# Fitting a helical minibinder to a GNAT acetyltransferase

The surface this binder covers runs across several strands, over a loop bearing proline and phenylalanine, and onto a neighboring helix. It belongs to a GNAT family acetyltransferase from Eubacteriales.

Target sequence: MEKELWLPTLSHFQNDNGWSGSSGVLCYEIEKPKEETMTVVLWYGPFCRQYAEEMERRQFPVTEDGIEAMRAWLMERAAAMNAAPERTPADTLAWYQKTAAEKRAEKK

The binder has 67 residues and meets this surface with two helices.

Starting sequence: SKEELIEELRRIERENYSYWTEIIESDIRAFREYGEGMRRQLEEDIAMFERFLRWMREMFEIVERRQ

Co-folded model of the target and the binder:
Amino acid sequence: MEKELWLPTLSHFQNDNGWSGSSGVLCYEIEKPKEETMTVVLWYGPFCRQYAEEMERRQFPVTEDGIEAMRAWLMERAAAMNAAPERTPADTLAWYQKTAAEKRAEKK
Amino acid sequence: SKEELIEELRRIERENYSYWTEIIESDIRAFREYGEGMRRQLEEDIAMFERFLRWMREMFEIVERRQ
């Protein structure tokens, strides 16, 4: 049985509120709306967006149709990420080490 | 260095612990307001928090085994 991703109501976003959560291995953040538009960021968990290797970003209008399109996109991406082979802590640690070394080299 | 890696992992741990506990707190407030419809989302976020804890443990173990 396919389970629907819960999202706050339209009034929540109309009141300039964001929302964050997860679905399996997918993490997402719906930023506070600007100019009647929601920016949604998603990435592979379990760490917060600051530590994500890659992020996907998309915008949706603050409307009922926009929320439904956003829900569909998040569910589609979650299904894809959850179906893929799970990433490992060791691989993620190696990425963090490489990224930290690159940042130190840039500051020279 | 091993010490620099441990310090970085502690920073990641603290920031993520705060991040996920805030999300779970928010989910609990939403659950009180919207009821059973929110229960599944709370369960998903708790599972992610548990995954975070497991990943931190494994990363610390990898670093500690380095000589």

Every structure and outcome here is a computed view of the interface, and none has been measured in a laboratory. Each mutant is made from and compared with the baseline, the best design so far. Changes always refer to binder residues.

## The strand backbone and the aromatic surface

What does D45E/R51M do on helix 2? Binder Asp45 touches target Gly21 and hydrogen-bonds to the backbone and side chain of Ser22, while Arg51 rests against target Pro46.

Prediction: The pair is disfavored by the calculation and dropped. The mutant cannot be placed reliably on the target, so its contacts offer no explanation.

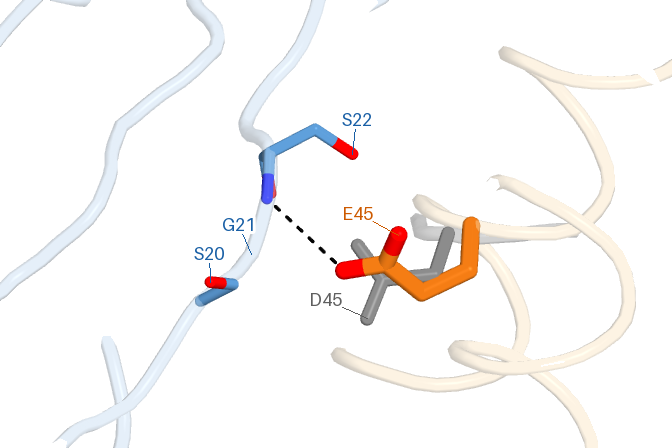
D45E beside target Ser20, Gly21 and Ser22, with the old side chain gray, the new one orange and target residues blue. Dashes in these pictures mark polar contacts in a single prediction; the discussion ignores those that don't recur across predictions.

How does M59W fare? Met59, on helix 2, lies against target Phe47, Pro89, Thr92 and Leu93.

Prediction: Computed binding is about the same, and Met59 stays. Tryptophan keeps those neighbors, reaches target Tyr96 and hydrogen-bonds to the Pro89 backbone, while binder Leu5 loses target Gln97. The site seems to accept extra bulk without rewarding it.

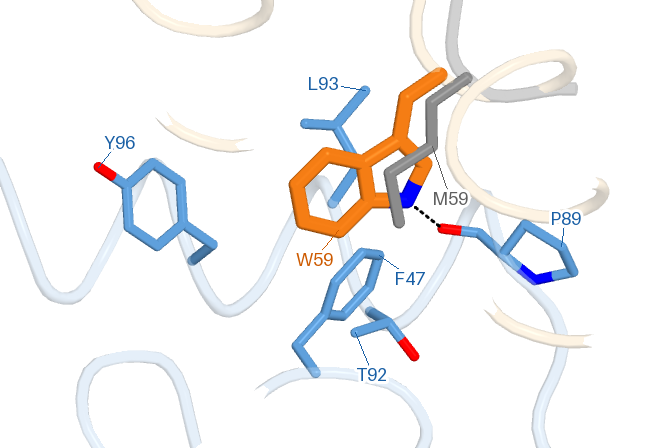
M59W among target Phe47, Pro89, Thr92, Leu93 and Tyr96.

What follows from E15D/W20Y on helix 1? Glu15 touches and hydrogen-bonds to target Tyr51; Trp20 meets target Cys27 and bonds to the Pro46 backbone.

Prediction: The calculation has no clear preference, so the baseline stands. Tyr20 loses target Cys27, but both replacements preserve the hydrogen bonding, which may explain the tolerance.

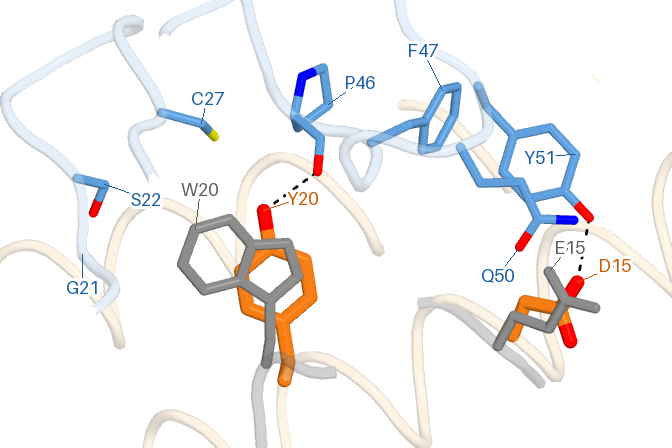
W20Y and E15D near target Cys27, Pro46 and Tyr51.

## Around the Pro46 and Phe47 loop

What happens with F52M? The ring of Phe52, on helix 2, sits against target Pro46 and Phe47.

Prediction: This change is predicted to strengthen binding and enters the baseline. Met52 has the same partners, so perhaps a flexible nonpolar chain fits their rings more comfortably than a rigid one.

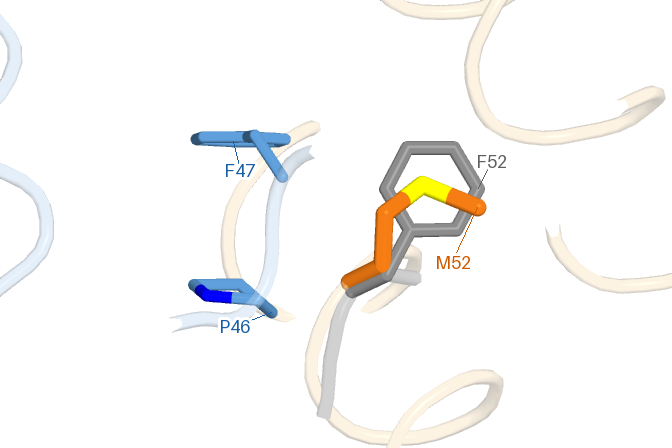
F52M against target Pro46 and Phe47.

How does N16S compare? Asn16, on helix 1, contacts target Phe47 and hydrogen-bonds to the Cys48 backbone.

Prediction: The mutant is a far poorer predicted binder, and Asn16 stays. Serine keeps both interactions, but binder Glu15 loses its bond to target Tyr51, and Met59 loses target Thr92. The shorter side chain may shift how the binder sits, though its own contacts do not explain the drop.

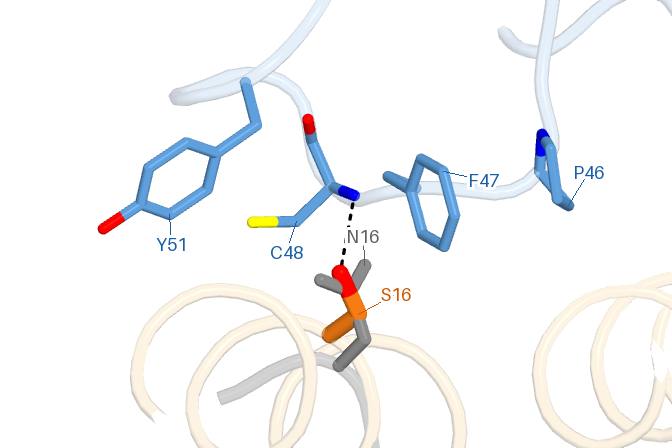
N16S beside target Phe47, Cys48 and Tyr51.

What about E15L/M48F? Glu15 bonds to target Tyr51, and Met48, on helix 2, nestles among target Ser22, Val25, Cys27, Gly45 and Pro46.

Prediction: The pair is predicted to weaken binding and is left behind. Leu15 touches Tyr51 without the hydrogen bond. Phe48 keeps its neighbors, but binder Trp20 and Glu44 lose their hydrogen bonds to the target, possibly because the ring crowds that region.

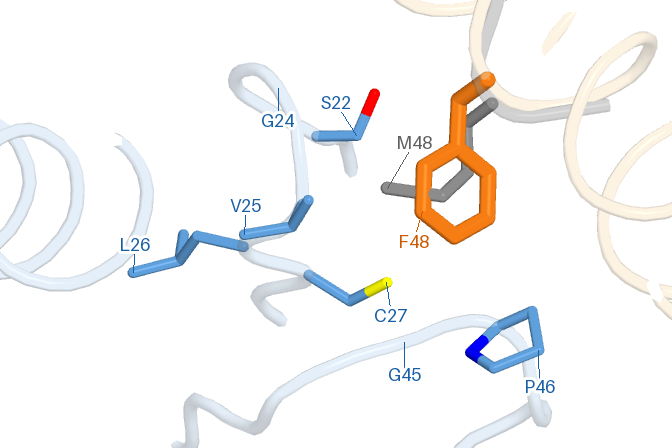
M48F among target Ser22, Val25, Cys27, Gly45 and Pro46.

## The Trp19 to Ser22 strand and the interface rim

What does I23V/M38A/D45N do? Ile23, on helix 1, touches target Ser20. On helix 2, Met38 contacts target Trp6 and Trp19, and Asp45 bonds to target Ser22.

Prediction: The calculation favors this mutant, and all three changes carry forward. Val23 retains Ser20, Ala38 retains only Trp6, and Asn45 preserves the Ser22 bonds. Binder Gln41 trades its bond to the Ser22 backbone for one to target Tyr28 and contact with Trp19. A neutral amide may be easier to bury than aspartate, but no single change can take the credit.

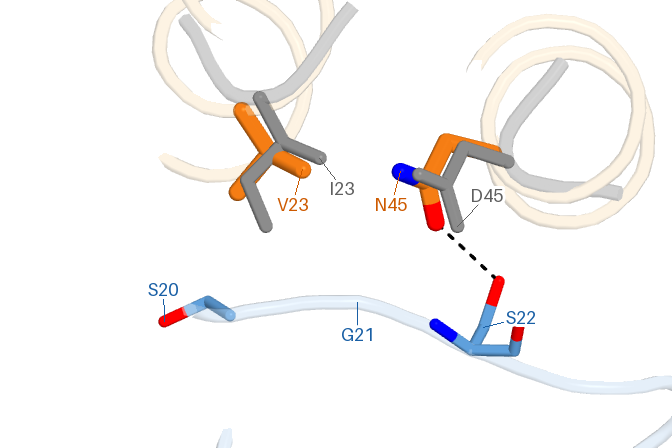
D45N and I23V along target Ser20, Gly21 and Ser22.

How does G37A fare? Gly37, on helix 2, only grazes target Trp6.

Prediction: Modelled binding holds level, and the change is not adopted. Alanine generally suits helices, but its contact with Trp6 is just as faint.

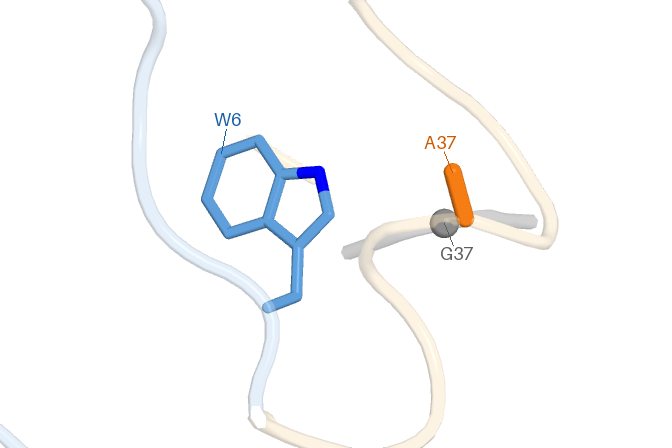
G37A near target Trp6.

What comes of V63A? Val63, late in helix 2, leans on target Leu93.

Prediction: The mutant is a comparable predicted binder, and Val63 stays. Ala63 makes no lasting contact with the target, suggesting that this position contributes little.

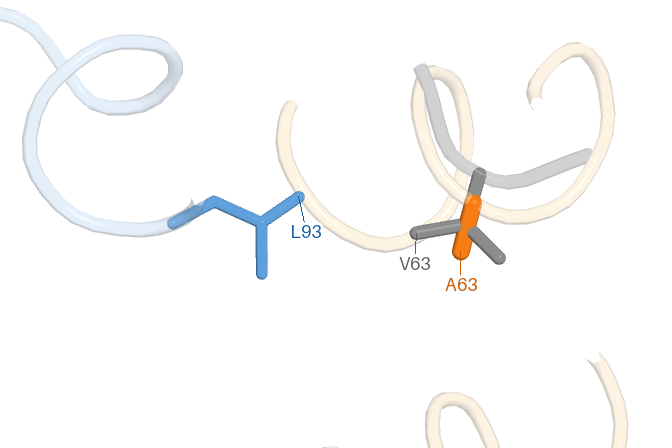
V63A near target Leu93.

What happens with R40L/Q41Y on helix 2? Arg40 has no consistent partner in this baseline. Gln41 touches target Trp19 and hydrogen-bonds to Tyr28 and the Ser20 backbone.

Prediction: The pair is strongly disfavored by the calculation and discarded. Leu40 remains unengaged, while Tyr41 makes contacts and hydrogen bonds across target Trp19, Ser20, Gly21 and Tyr28. These do not explain the loss: a richer network need not mean a better design.

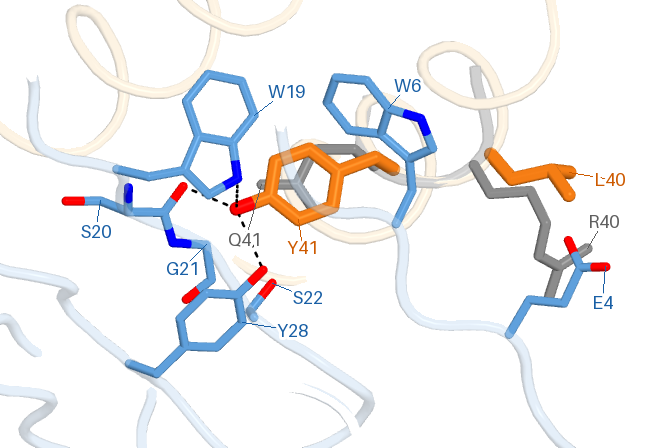
Q41Y and R40L near target Trp19, Ser20, Gly21 and Tyr28.

How does E15K/E44F/M48V compare? Glu15 hydrogen-bonds to target Gln50 and Tyr51. Glu44, on helix 2, bonds to the target Gly24 backbone and, through its own backbone, to Ser22. Met48 spans target Ser22, Val25, Cys27, Gly45 and Pro46.

Prediction: Together they are predicted to weaken binding, so none is kept. Lys15 touches its partners without hydrogen bonds, Phe44 merely brushes the target, and Val48 reaches only Ser22 and Pro46. Lost bonding and thinner packing could both contribute.

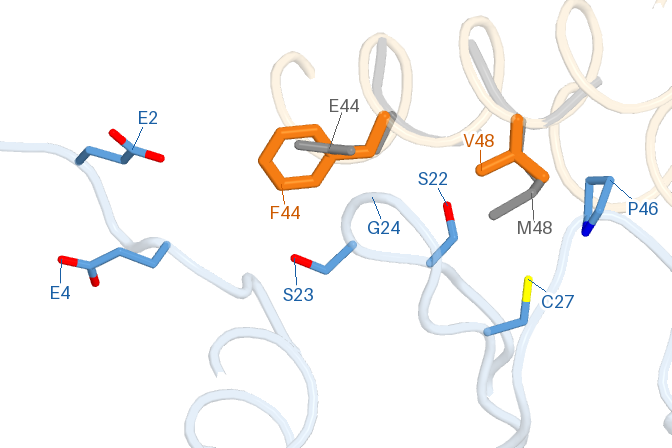
M48V and E44F near target Ser22, Gly24, Cys27 and Pro46.

What does D27S/G37A do? Asp27, on helix 1, skims target Trp19, as Gly37 does target Trp6.

Prediction: This is a better predicted binder and becomes the baseline. Both new residues remain peripheral, but binder Trp20 gains contact with target Ser22, and Gln41 regains its bond to that residue's backbone. Since G37A alone was neutral, D27S probably matters, by itself or with Ala37, perhaps by removing a charge beside an aromatic ring.

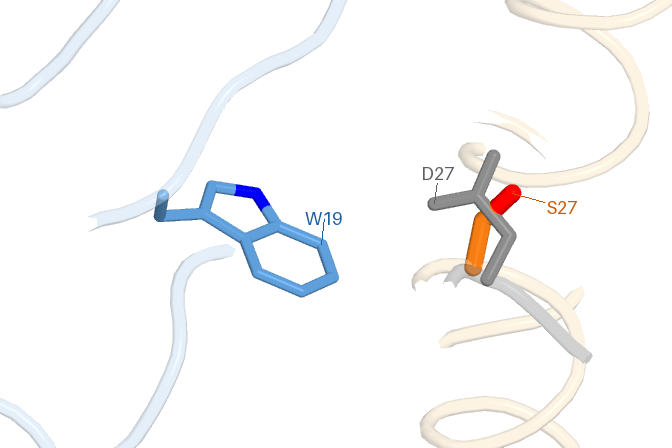
D27S near target Trp19.

## Where helix 2 crosses the loop and strand

What follows from M52H? Met52 lies against target Pro46 and Phe47.

Prediction: The calculation disfavors histidine, so Met52 remains. His52 hardly reaches Pro46, and binder Trp55 loses target Phe47 and Arg87. A polar ring appears less suited to this greasy patch than a pliable nonpolar chain.

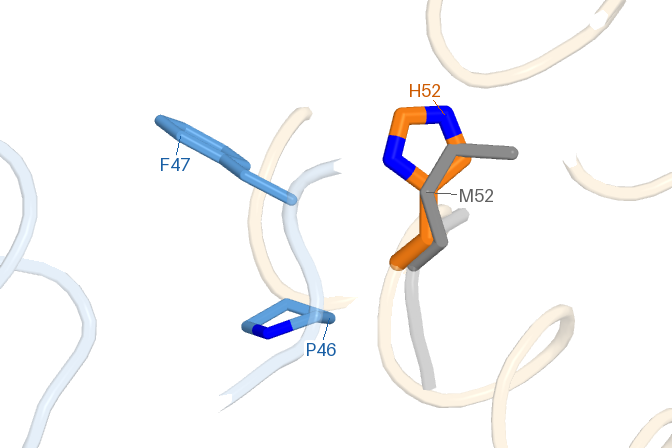
M52H beside target Pro46 and Phe47.

What about N45K? Asn45 hydrogen-bonds to both the backbone and side chain of target Ser22.

Prediction: Lysine is predicted to weaken binding greatly and is not kept. It gives up Ser22 and bonds to the target Ser20 backbone instead. A long, charged chain probably overshoots a site that a short polar one fits.

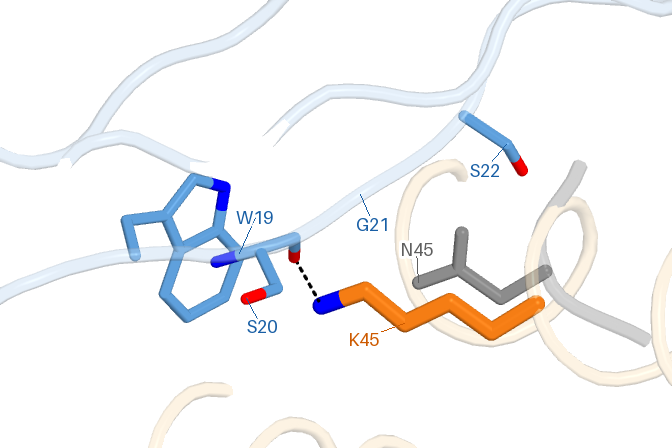
N45K along target Trp19, Ser20, Gly21 and Ser22.

## The tyrosine patch and the N-terminal edge

How does I12Y/E44R fare? Ile12, on helix 1, sits among target Phe47, Tyr51 and Tyr96. Glu44 touches target Ser23 and bonds to Ser22 and Gly24.

Prediction: The result is a much poorer predicted binder, and the baseline holds. Tyr12 keeps the same neighbors, while Arg44 exchanges the Gly24 bond for one to the target Glu4 backbone. Crowding at position 12 or the redirected side chain at 44 could be responsible.

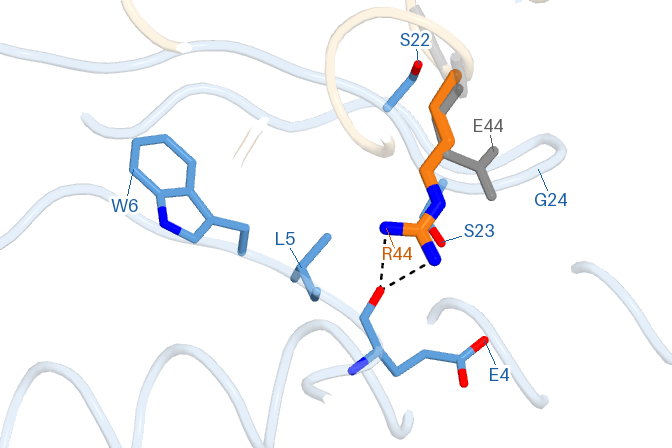
E44R near target Glu4, Ser22, Ser23 and Gly24.

What comes of R40M? Arg40 now makes glancing contact with target Lys3.

Prediction: Expected binding is essentially unchanged, and Arg40 stays. Met40 rests against target Glu4, and binder Glu44 forms a salt bridge with target Lys3. Contacts at this edge seem to be worth little.

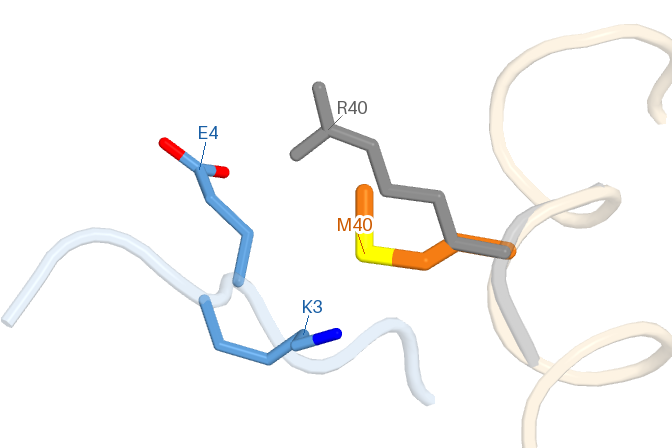
R40M beside target Lys3 and Glu4.

What happens with I12R/N16S/A37G? Ile12 contacts target Phe47, Tyr51 and Tyr96; Asn16 meets target Phe47 and the Cys48 backbone; Ala37 grazes target Trp6.

Prediction: The calculation strongly disfavors the trio, which is dropped. Arg12 loses Phe47, while Ser16 and Gly37 keep their partners. N16S alone was very costly on an earlier baseline and may suffice here, though a charge at position 12 could add to the penalty.

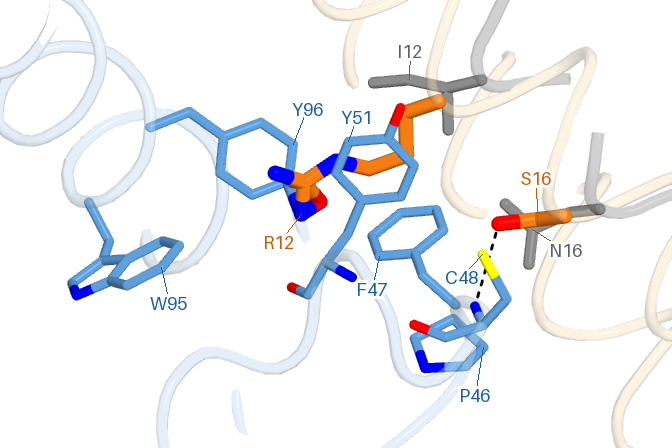
I12R and N16S near target Phe47, Cys48, Tyr51 and Tyr96.

## From Ser22 to the target helix

How does N45F compare? The amide of Asn45 is hydrogen-bonded to target Ser22.

Prediction: This mutant is a far poorer predicted binder, so Asn45 remains. Phe45 lies against target Gly21 and Ser22, but its ring cannot replace the hydrogen bonds, and binder Gln41 also loses its bond there. Covering polar groups without satisfying them is the likely cost.

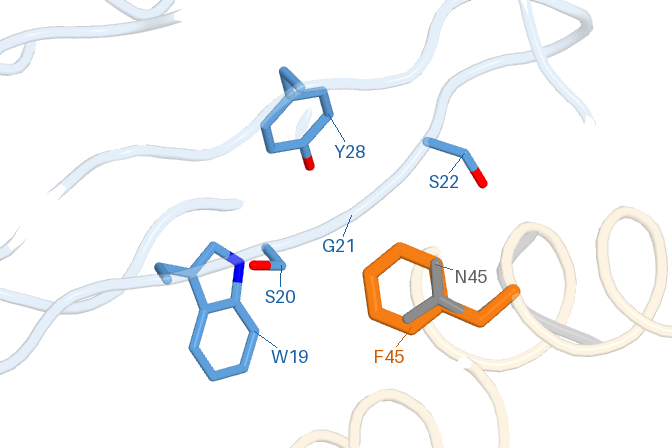
N45F near target Gly21, Ser22 and Tyr28.

What does M48L/R51K/M59V do? Met48 fills the space between target Ser22, Val25, Cys27, Gly45 and Pro46. Arg51 touches target Pro46 and bonds to the Gly24 backbone, and Met59 meets target Phe47, Pro89, Thr92 and Leu93.

Prediction: The set is predicted to weaken binding sharply and is not adopted. Leu48 loses Val25 and Gly45, Val59 loses Phe47 and Thr92, and Lys51 trades its contacts for a salt bridge with target Glu86. Branched residues seem to lack methionine's reach, although the separate effects are unresolved.

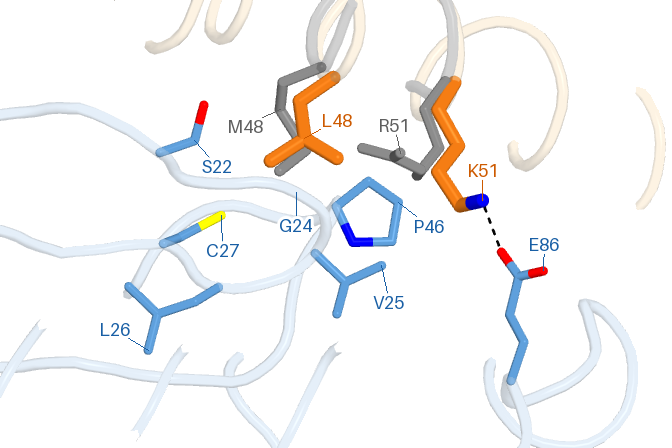
M48L and R51K near target Gly24, Val25, Pro46 and Glu86.

## The interface as a whole

The best design carries I23V/D27S/G37A/M38A/D45N/F52M. It is a far better predicted binder than the start, with a confidently modelled interface.

Final sequence: SKEELIEELRRIERENYSYWTEVIESSIRAFREYGEAARRQLEENIAMFERMLRWMREMFEIVERRQ

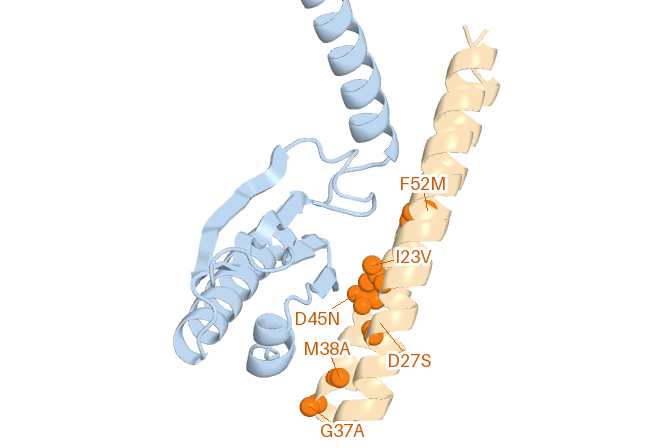
The final complex, with the target pale blue, the binder pale orange and side chains that differ from the start as orange spheres.

The predictions favor a nonpolar cover over target Pro46, Phe47 and the adjoining helix, supplied by binder Ile12, Met48, Met52, Trp55 and Met59. Methionine is preferred to phenylalanine or histidine at 52, and position 59 also accepts tryptophan. Every mutant replacing Ile12, Glu44 or Met48 is disfavored, though always alongside other changes.

They also favor well-sized polar groups against the target backbone: binder Asn16 at target Cys48, and binder Gln41, Glu44 and Asn45 around target Ser22. Small residues suit binder positions 23, 27, 37 and 38 in the combinations tried, while single changes at 40 and 63 make little difference.

The calculations argue against long or bulky residues at 45, serine at 16 and a polar ring at 52. They also give no reason to add contacts for their own sake.